User: An arginine lies just short of the end of this target, a DUF4440 domain-containing protein from Alphaproteobacteria. How does my 88-residue minibinder meet it?

Target: MTQSSHLATLSDLNHNYVRSVDQADVKWFDQHLAQDFMNINPDGSRLDRAGFLAQIGRGSVVKEIREHDVKIRLLGDYAVIHARTSYQKPDGTEGAGWYTDDWQLRPEGWRCVSAHVSRS

Starting binder: METPLQRTARIYVEQSNRARAARAAGDLAAVREAARRAARAILENREFFPPSRATKRLYTISEDELADALEDLWDNGDDGLDLFYLGI

The predicted pose of the binder on its target:
């Protein structure tokens, strides 16, 4: 049984997702987003894979993005990750957000198929 | 190296801080000048903002209209920073 191996892999992928947003690592996303990936931004706008990669490539204006309270729900070859973010806003004050990401185990490994980000 | 969007955010914060100090001093002309400078920085770099309903407006809004909007949101206690990091 590889459940604990999958949980460890997904935990690492989740951390690298957050780091790659922070560092504008488009190549990492190009390797880990499903071809049918879709993202919903906090304002309700929807991005397909190409739109999301372009958004990442513009760079982050917030600093020290970190994930907290990570919950990984492994449902066979599918997983849902819930988490909270913290970051430093450009004016030095603290910001926070929440996300839900969906991952699917494909022949080439785990791929992110959906991301939904919110802010209060 | 600071990207264009990062530089625009830095200028925006500088002007929003100047506007806050000017308002506390009762200097409304200085508030307006800060709003115009922030608006100009945003419009000069509009191609670097993530695409959204809000950022599409940057192609049809004038500097004065954007300055009006910035003063309004600052008066309501909104820091206006959401425009810069829509995807987080």
């Amino acid at each position: 049984m590889t459940q604990s191996s999958h949980l460890a892999t997904l935990s690492d992928l989740n951390h690298n997702y957050v780091r790659s947003v922070d560092q504008a690592d488009v190549k990492w996303f190009d390797q880990h987003l499903a071809q049918d990936f879709m993202n919903i931004n906090p304002d309700g706008s929807r991005l397909d894979r190409a739109g999301f990669l372009a958004q990442i490539g513009r760079g982050s204006v917030v600093k020290e993005i970190r994930e907290h309270d990570v919950k990984i729900r492994l449902l066979g070859d599918y997983a849902v990750i819930h988490a909270r973010t913290s970051y430093q806003k450009p004016d030095g004050t603290e910001g926070a957000g929440w996300y839900t990401d969906d991952w699917q185990l494909r022949p080439e490994g785990w791929r992110c198929v959906s991301a939904h980000v919110s802010r209060s | 190296m600071e990207t264009p969007l990062q530089r625009t955010a830095r200028i925006y914060v500088e002007q929003s801080n100047r506007a806050r100090a000017a308002r506390a001093a009762g200097d409304l002309a200085a508030v307006r000048e800060a709003a115009r400078r922030a608006a100009r920085a945003i419009l000069e770099n509009r191609e670097f903002f993530p695409p959204s309903r809000a950022t599409k407006r940057l192609y049809t809004i004038s500097e004065d209209e954007l300055a009006d909007a910035l003063e309004d949101l600052w008066d309501n206690g909104d820091d206006g920073l959401d425009l810069f990091y829509l995807g987080i």

Model: That arginine, R119, forms a salt bridge with binder D82 and hydrogen-bonds to the backbone of binder Y85 and I88. The binder's first helix lies against target V61 and P90. Every structure here, and every gain, loss or tie, is a computed estimate, not a measurement. Each step makes swaps in the parent, the best binder so far.

User: With L5→K, is the complex more or less stable?

Model: Far less stable, by prediction. Binder L5 rests on target V61, and the variant has no reliable pose. A charge probably suits that nonpolar contact poorly.

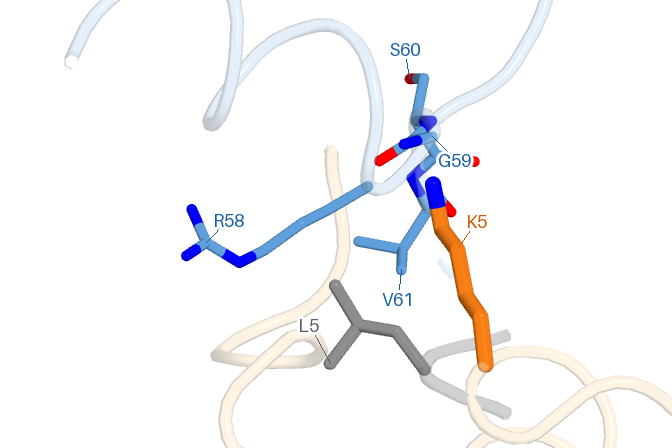
L5→K, overlaid on the earlier pose near target R58, S60 and V61, with the old side chain gray, the new orange and target residues blue. The close-ups each come from a single predicted structure, whose polar contacts are dashed; some don't hold up in repeat predictions, and the text doesn't count them.

User: Does F48→E make the binder stick better?

Model: Yes, predicted binding improves, and this becomes the parent. The phenylalanine only grazes target R58, whereas the glutamate gains a backbone hydrogen bond with it, and binder T3 reaches R58 too. An acid plausibly suits this positive neighbor.

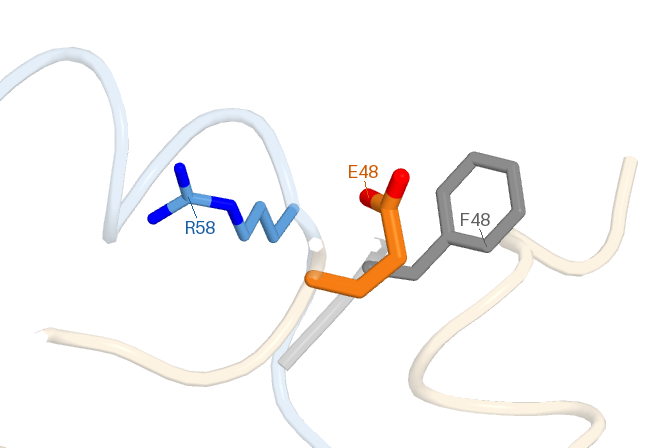
F48→E beside target R58.

User: Does L86→D leave binding intact?

Model: No, it impairs modelled binding. The leucine sits against target N41, while the aspartate merely brushes N41, P42 and R119. New hydrogen bonds from binder R53 to target D43 apparently don't compensate.

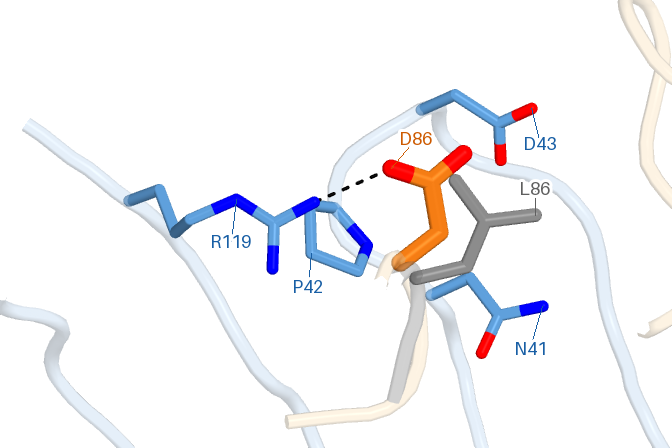
L86→D near target N41, P42, D43 and R119.

User: Does R53→Y bring stronger binding?

Model: No, predicted binding weakens. In the binder's third helix, the arginine skims target D43, and the tyrosine finds no lasting contact. Binder Y85 also loses target V61 and V62, which may be the cost.

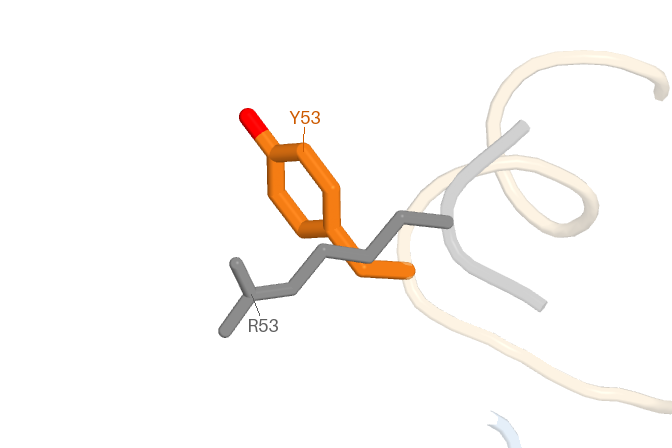
R53→Y, with no target residue close enough to draw.

User: What does S52→T do to stability?

Model: Computed stability falls sharply. This loop serine hydrogen-bonds to target D43, while threonine just leans on D43 and S45. Binder Y85 also loses its backbone bond to target R119.

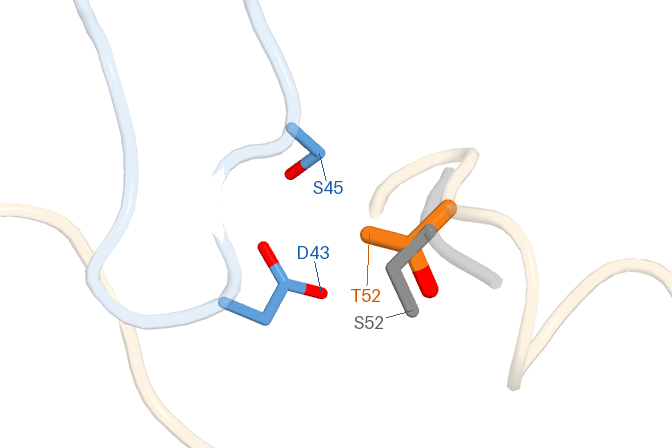
S52→T beside target D43 and S45.

User: Does Y85→D improve the grip?

Model: No, predicted binding is far worse, with no dependable pose. The tyrosine, in the binder's tail, nestles among target V61, V62, Y87, K89 and R119. A small acid presumably cannot cover that largely nonpolar surface.

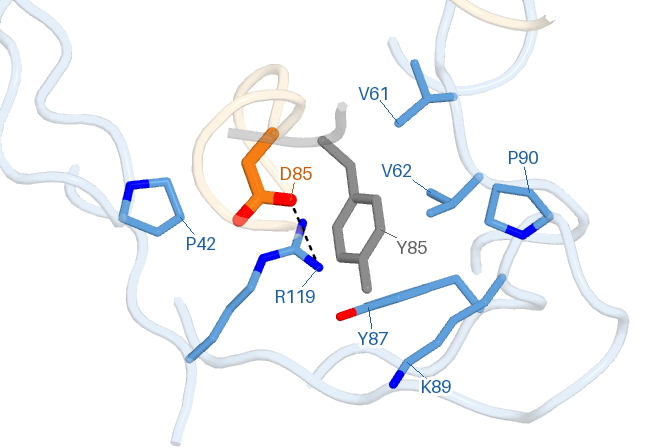
Y85→D among target V61, V62, Y87, K89 and R119.

User: Does binding survive Q6→D, A9→G and L86→A together?

Model: Modelled binding suffers heavily, and the pose is uncertain. In the parent, binder Q6 hydrogen-bonds to the backbone of target S60, A9 meets target V61, and L86 meets target N41. All the replacements are smaller, and glycine can loosen a helix, but no single swap can be blamed.

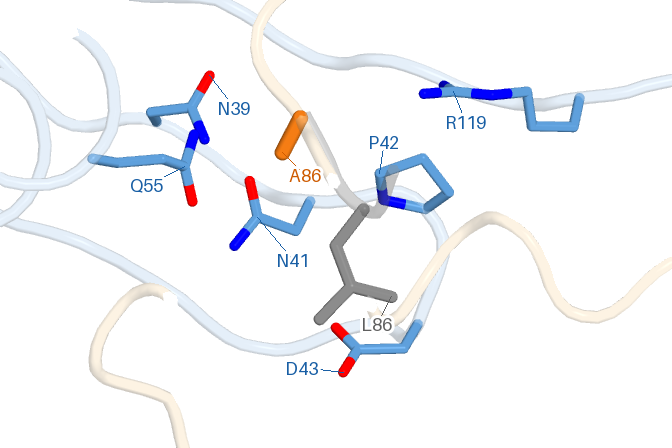
L86→A near target N41, P42 and R119.

User: Do E47→Q, R53→Y and L86→D together beat the parent?

Model: Yes, stronger binding is predicted, and all three carry forward. Position 47 still grazes target R58. Binder Y53 now lies along target D43, G44 and S45, with a backbone hydrogen bond to D43. Binder D86 contacts target N41 and P42 and forms a salt bridge with R119, despite the like charge of D43 nearby. Two of these swaps lose alone, so the gain seems to depend on the combination.

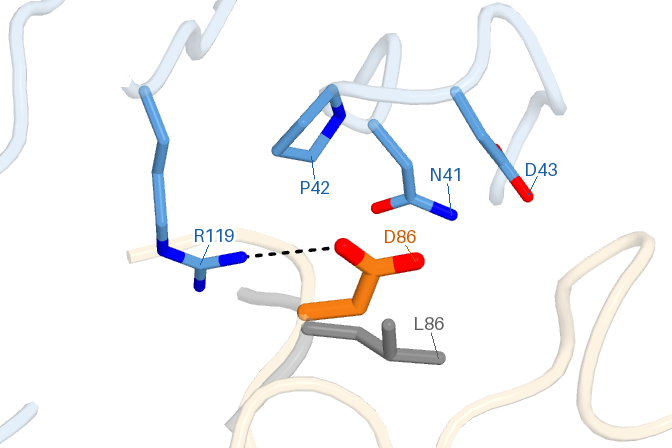
L86→D among target N41, P42, D43 and R119.

User: Is the complex more or less stable with Y85→N?

Model: Much less stable in the model. Asparagine trades the tyrosine's contacts around target V61, V62 and Y87 for N41 and D43, and binder Y53 loses its hold on D43. A neutral replacement fares badly too, suggesting that the ring matters.

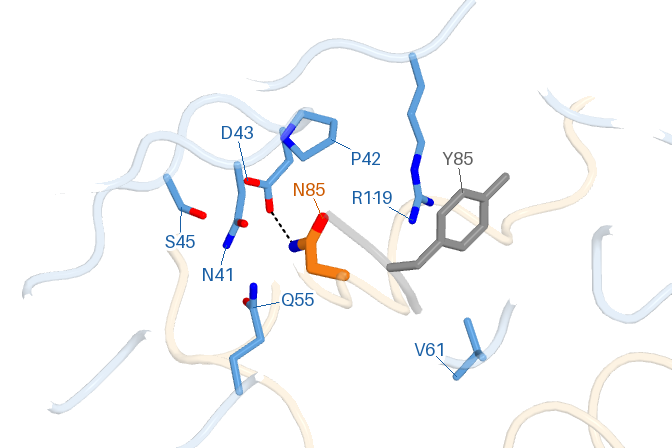
Y85→N near target N41, D43, V61 and R119.

User: Does L81→I help the binder stick?

Model: No, predicted binding is far worse. The tail leucine spans target K89, P90 and D91, while isoleucine keeps only P90. Branching nearer the backbone may spoil the fit.

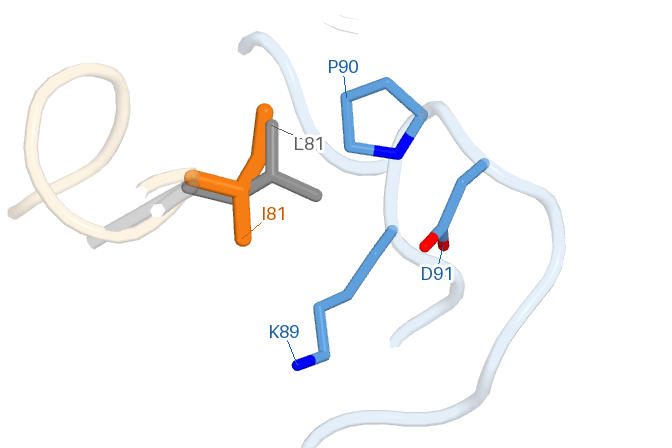
L81→I beside target K89, P90 and D91.

User: Does Y53→H preserve binding?

Model: No, computed binding declines. Histidine only brushes target D43, giving up the backbone bond and the contacts with G44 and S45. Its smaller ring may cover too little.

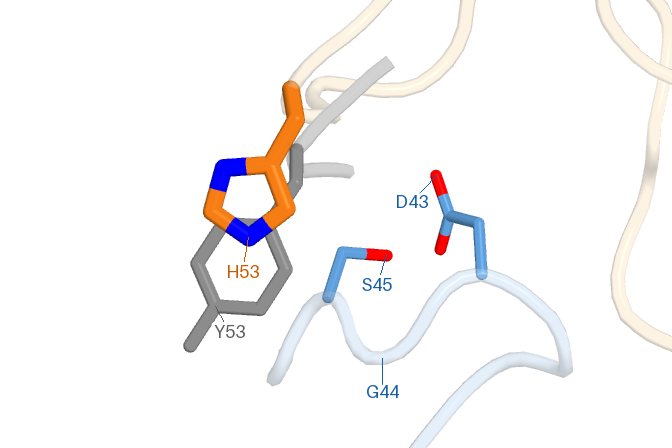
Y53→H beside target D43, G44 and S45.

User: Does L81→R strengthen binding?

Model: No, predicted binding weakens greatly, and no trustworthy pose emerges. Arginine might pair with target D91, but it also brings positive charge toward K89. As with isoleucine, leucine's fit over this loop is probably lost.

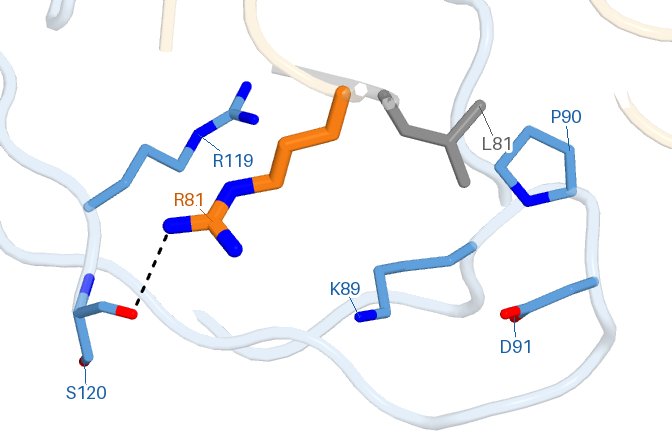
L81→R near target K89, P90 and D91.

User: How stable is the complex with Q47→N, Y53→R and I88→R?

Model: Far less stable, by prediction. Positions 47 and 53 lose steady contact with the target. Binder I88 rests on target V21 and Y87, whereas the arginine keeps V21, hydrogen-bonds to Y17 and forms a salt bridge with D101. The pose shifts and binder E48 loses its salt bridge to target R58, so the swaps' effects can't be separated.

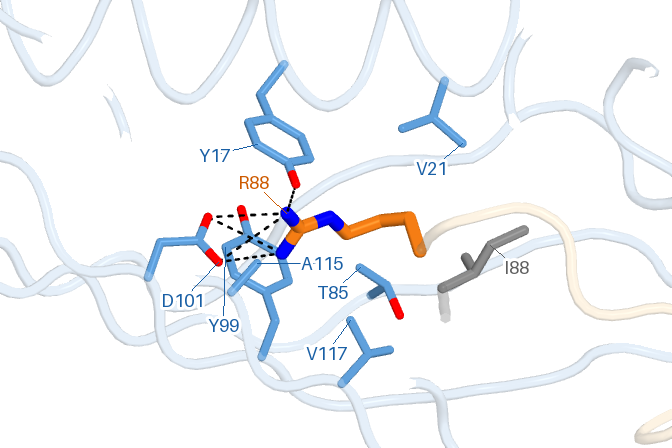
I88→R among target Y17, V21, T85, Y99 and D101.

User: Does D86→S make it hold better?

Model: No, modelled binding is much worse. Serine gives up target N41, P42 and the R119 salt bridge, only skimming Q55, S60 and R119. Binder Y53 loses its bond to target D43, so the aspartate may help position that region.

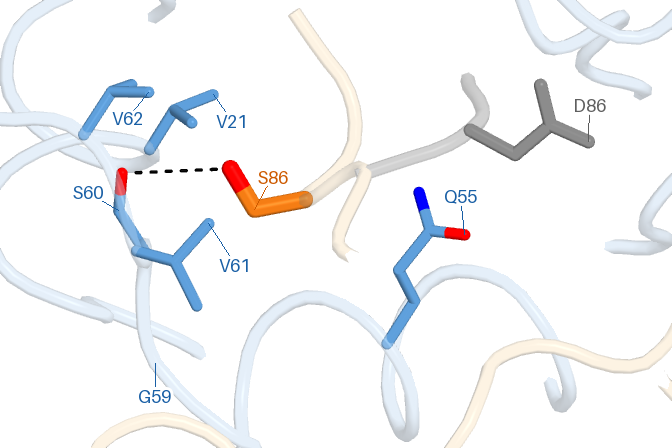
D86→S near target Q55, S60 and V61, with the old binder overlaid on the new pose.

User: Is binding intact after Y53→G?

Model: No, it is predicted to be badly impaired. Glycine makes no lasting contact where tyrosine covers target D43 to S45, and the salt bridge from binder E48 to target R58 goes too. Added flexibility may unsettle the helix.

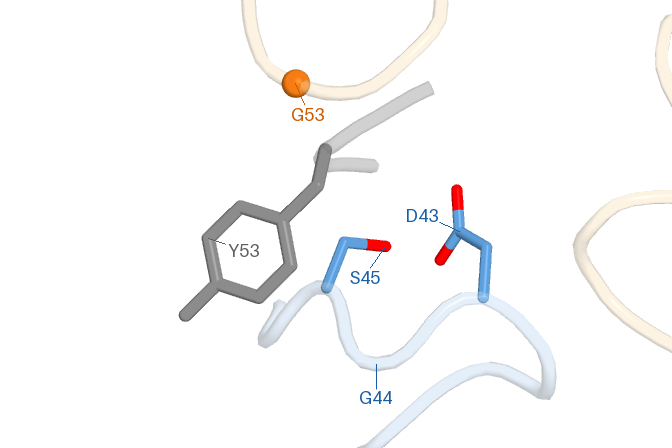
Y53→G beside target D43, G44 and S45.

User: Does S52→T give stronger binding in the present parent?

Model: Yes, predicted binding strengthens, and the swap is kept. Both residues only brush target N41, D43 and S45, and binder P51 loses a backbone bond to N41, so the contacts don't explain the gain. Unlike in the earlier parent, though, the serine has no D43 hydrogen bond to lose.

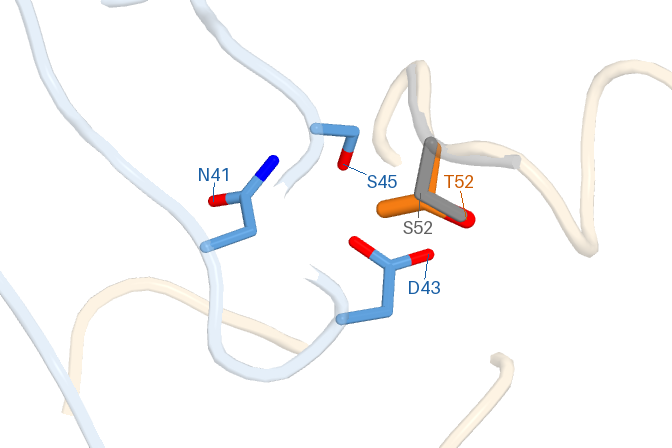
S52→T near target N41, D43 and S45.

User: Does D86→F raise or lower stability?

Model: It lowers computed stability. The aspartate now hydrogen-bonds to target N41, which phenylalanine's side chain cannot do, and the ring only grazes Q55, I56 and R119. Binder D82 also loses its salt bridge to target R119.

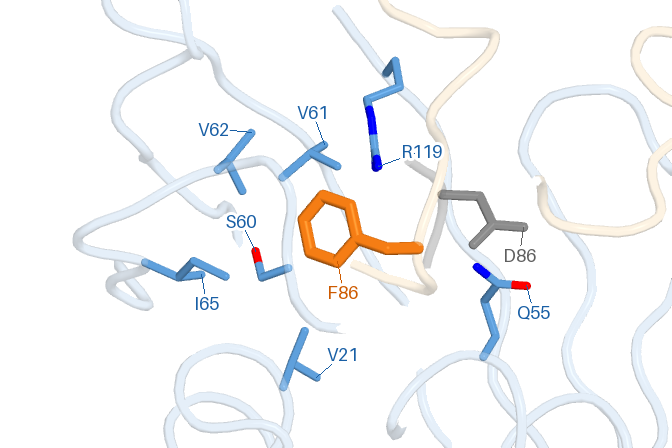
D86→F near target Q55, V61 and R119.

User: Does Y53→L make the binder stick better?

Model: No, predicted binding worsens. Leucine keeps the contact and backbone bond with target D43 but misses G44 and S45, again suggesting that tyrosine's breadth helps.

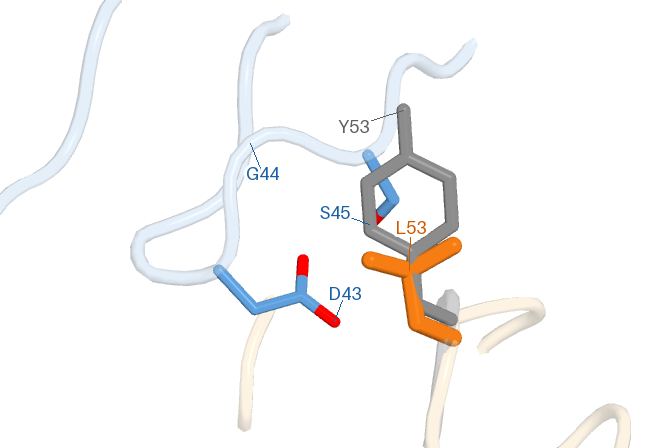
Y53→L beside target D43, G44 and S45.

User: Does P51→N leave binding intact?

Model: No, modelled binding drops. Both residues touch target L47, so the contacts give no reason. Proline may stiffen this binder loop usefully.

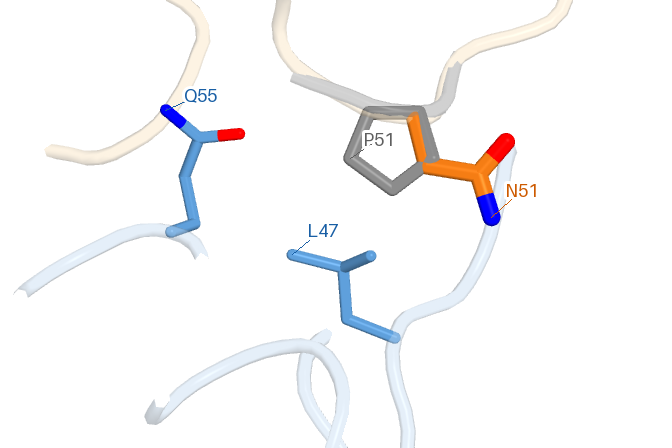
P51→N near target L47 and Q55.

User: Which design is best overall, and what does this target want?

Model: The best carries E47→Q, F48→E, S52→T, R53→Y and L86→D. It is predicted to bind far better than the start, with a confidently modelled interface.

Final binder: METPLQRTARIYVEQSNRARAARAAGDLAAVREAARRAARAILENRQEFPPTYATKRLYTISEDELADALEDLWDNGDDGLDLFYDGI

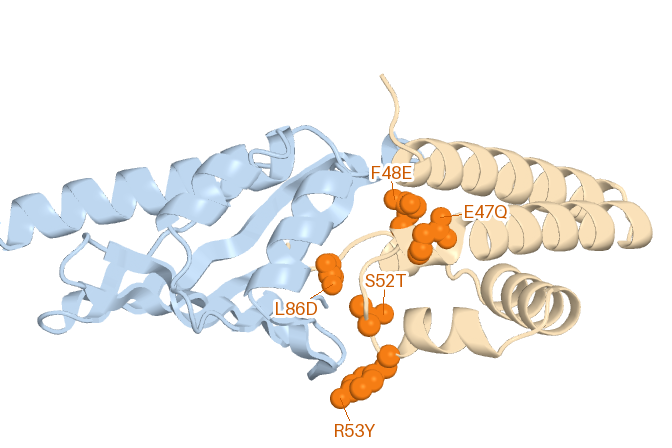
The whole final complex, with the target pale blue, the binder pale orange and side chains that differ from the start as orange spheres.

The predictions favor nonpolar cover for the target's loops: binder L5 on target V61, binder L81 across target K89 to D91, and the ring of binder Y85 among target V61, V62, Y87 and R119. They favor acids near the target's arginines, with binder E48 at R58 and, though untested, binder D82 at R119. Alongside Q47, they prefer binder Y53 over target D43 to S45 and binder D86 at target N41, with proline at 51 and threonine at 52.

They disfavor charge at binder positions 5, 81 and 85, isoleucine at 81, smaller side chains at 53 and 85, and serine or phenylalanine at 86. The preferences at 52, 53 and 86 depend on context, since each of those swaps loses alone in an earlier parent.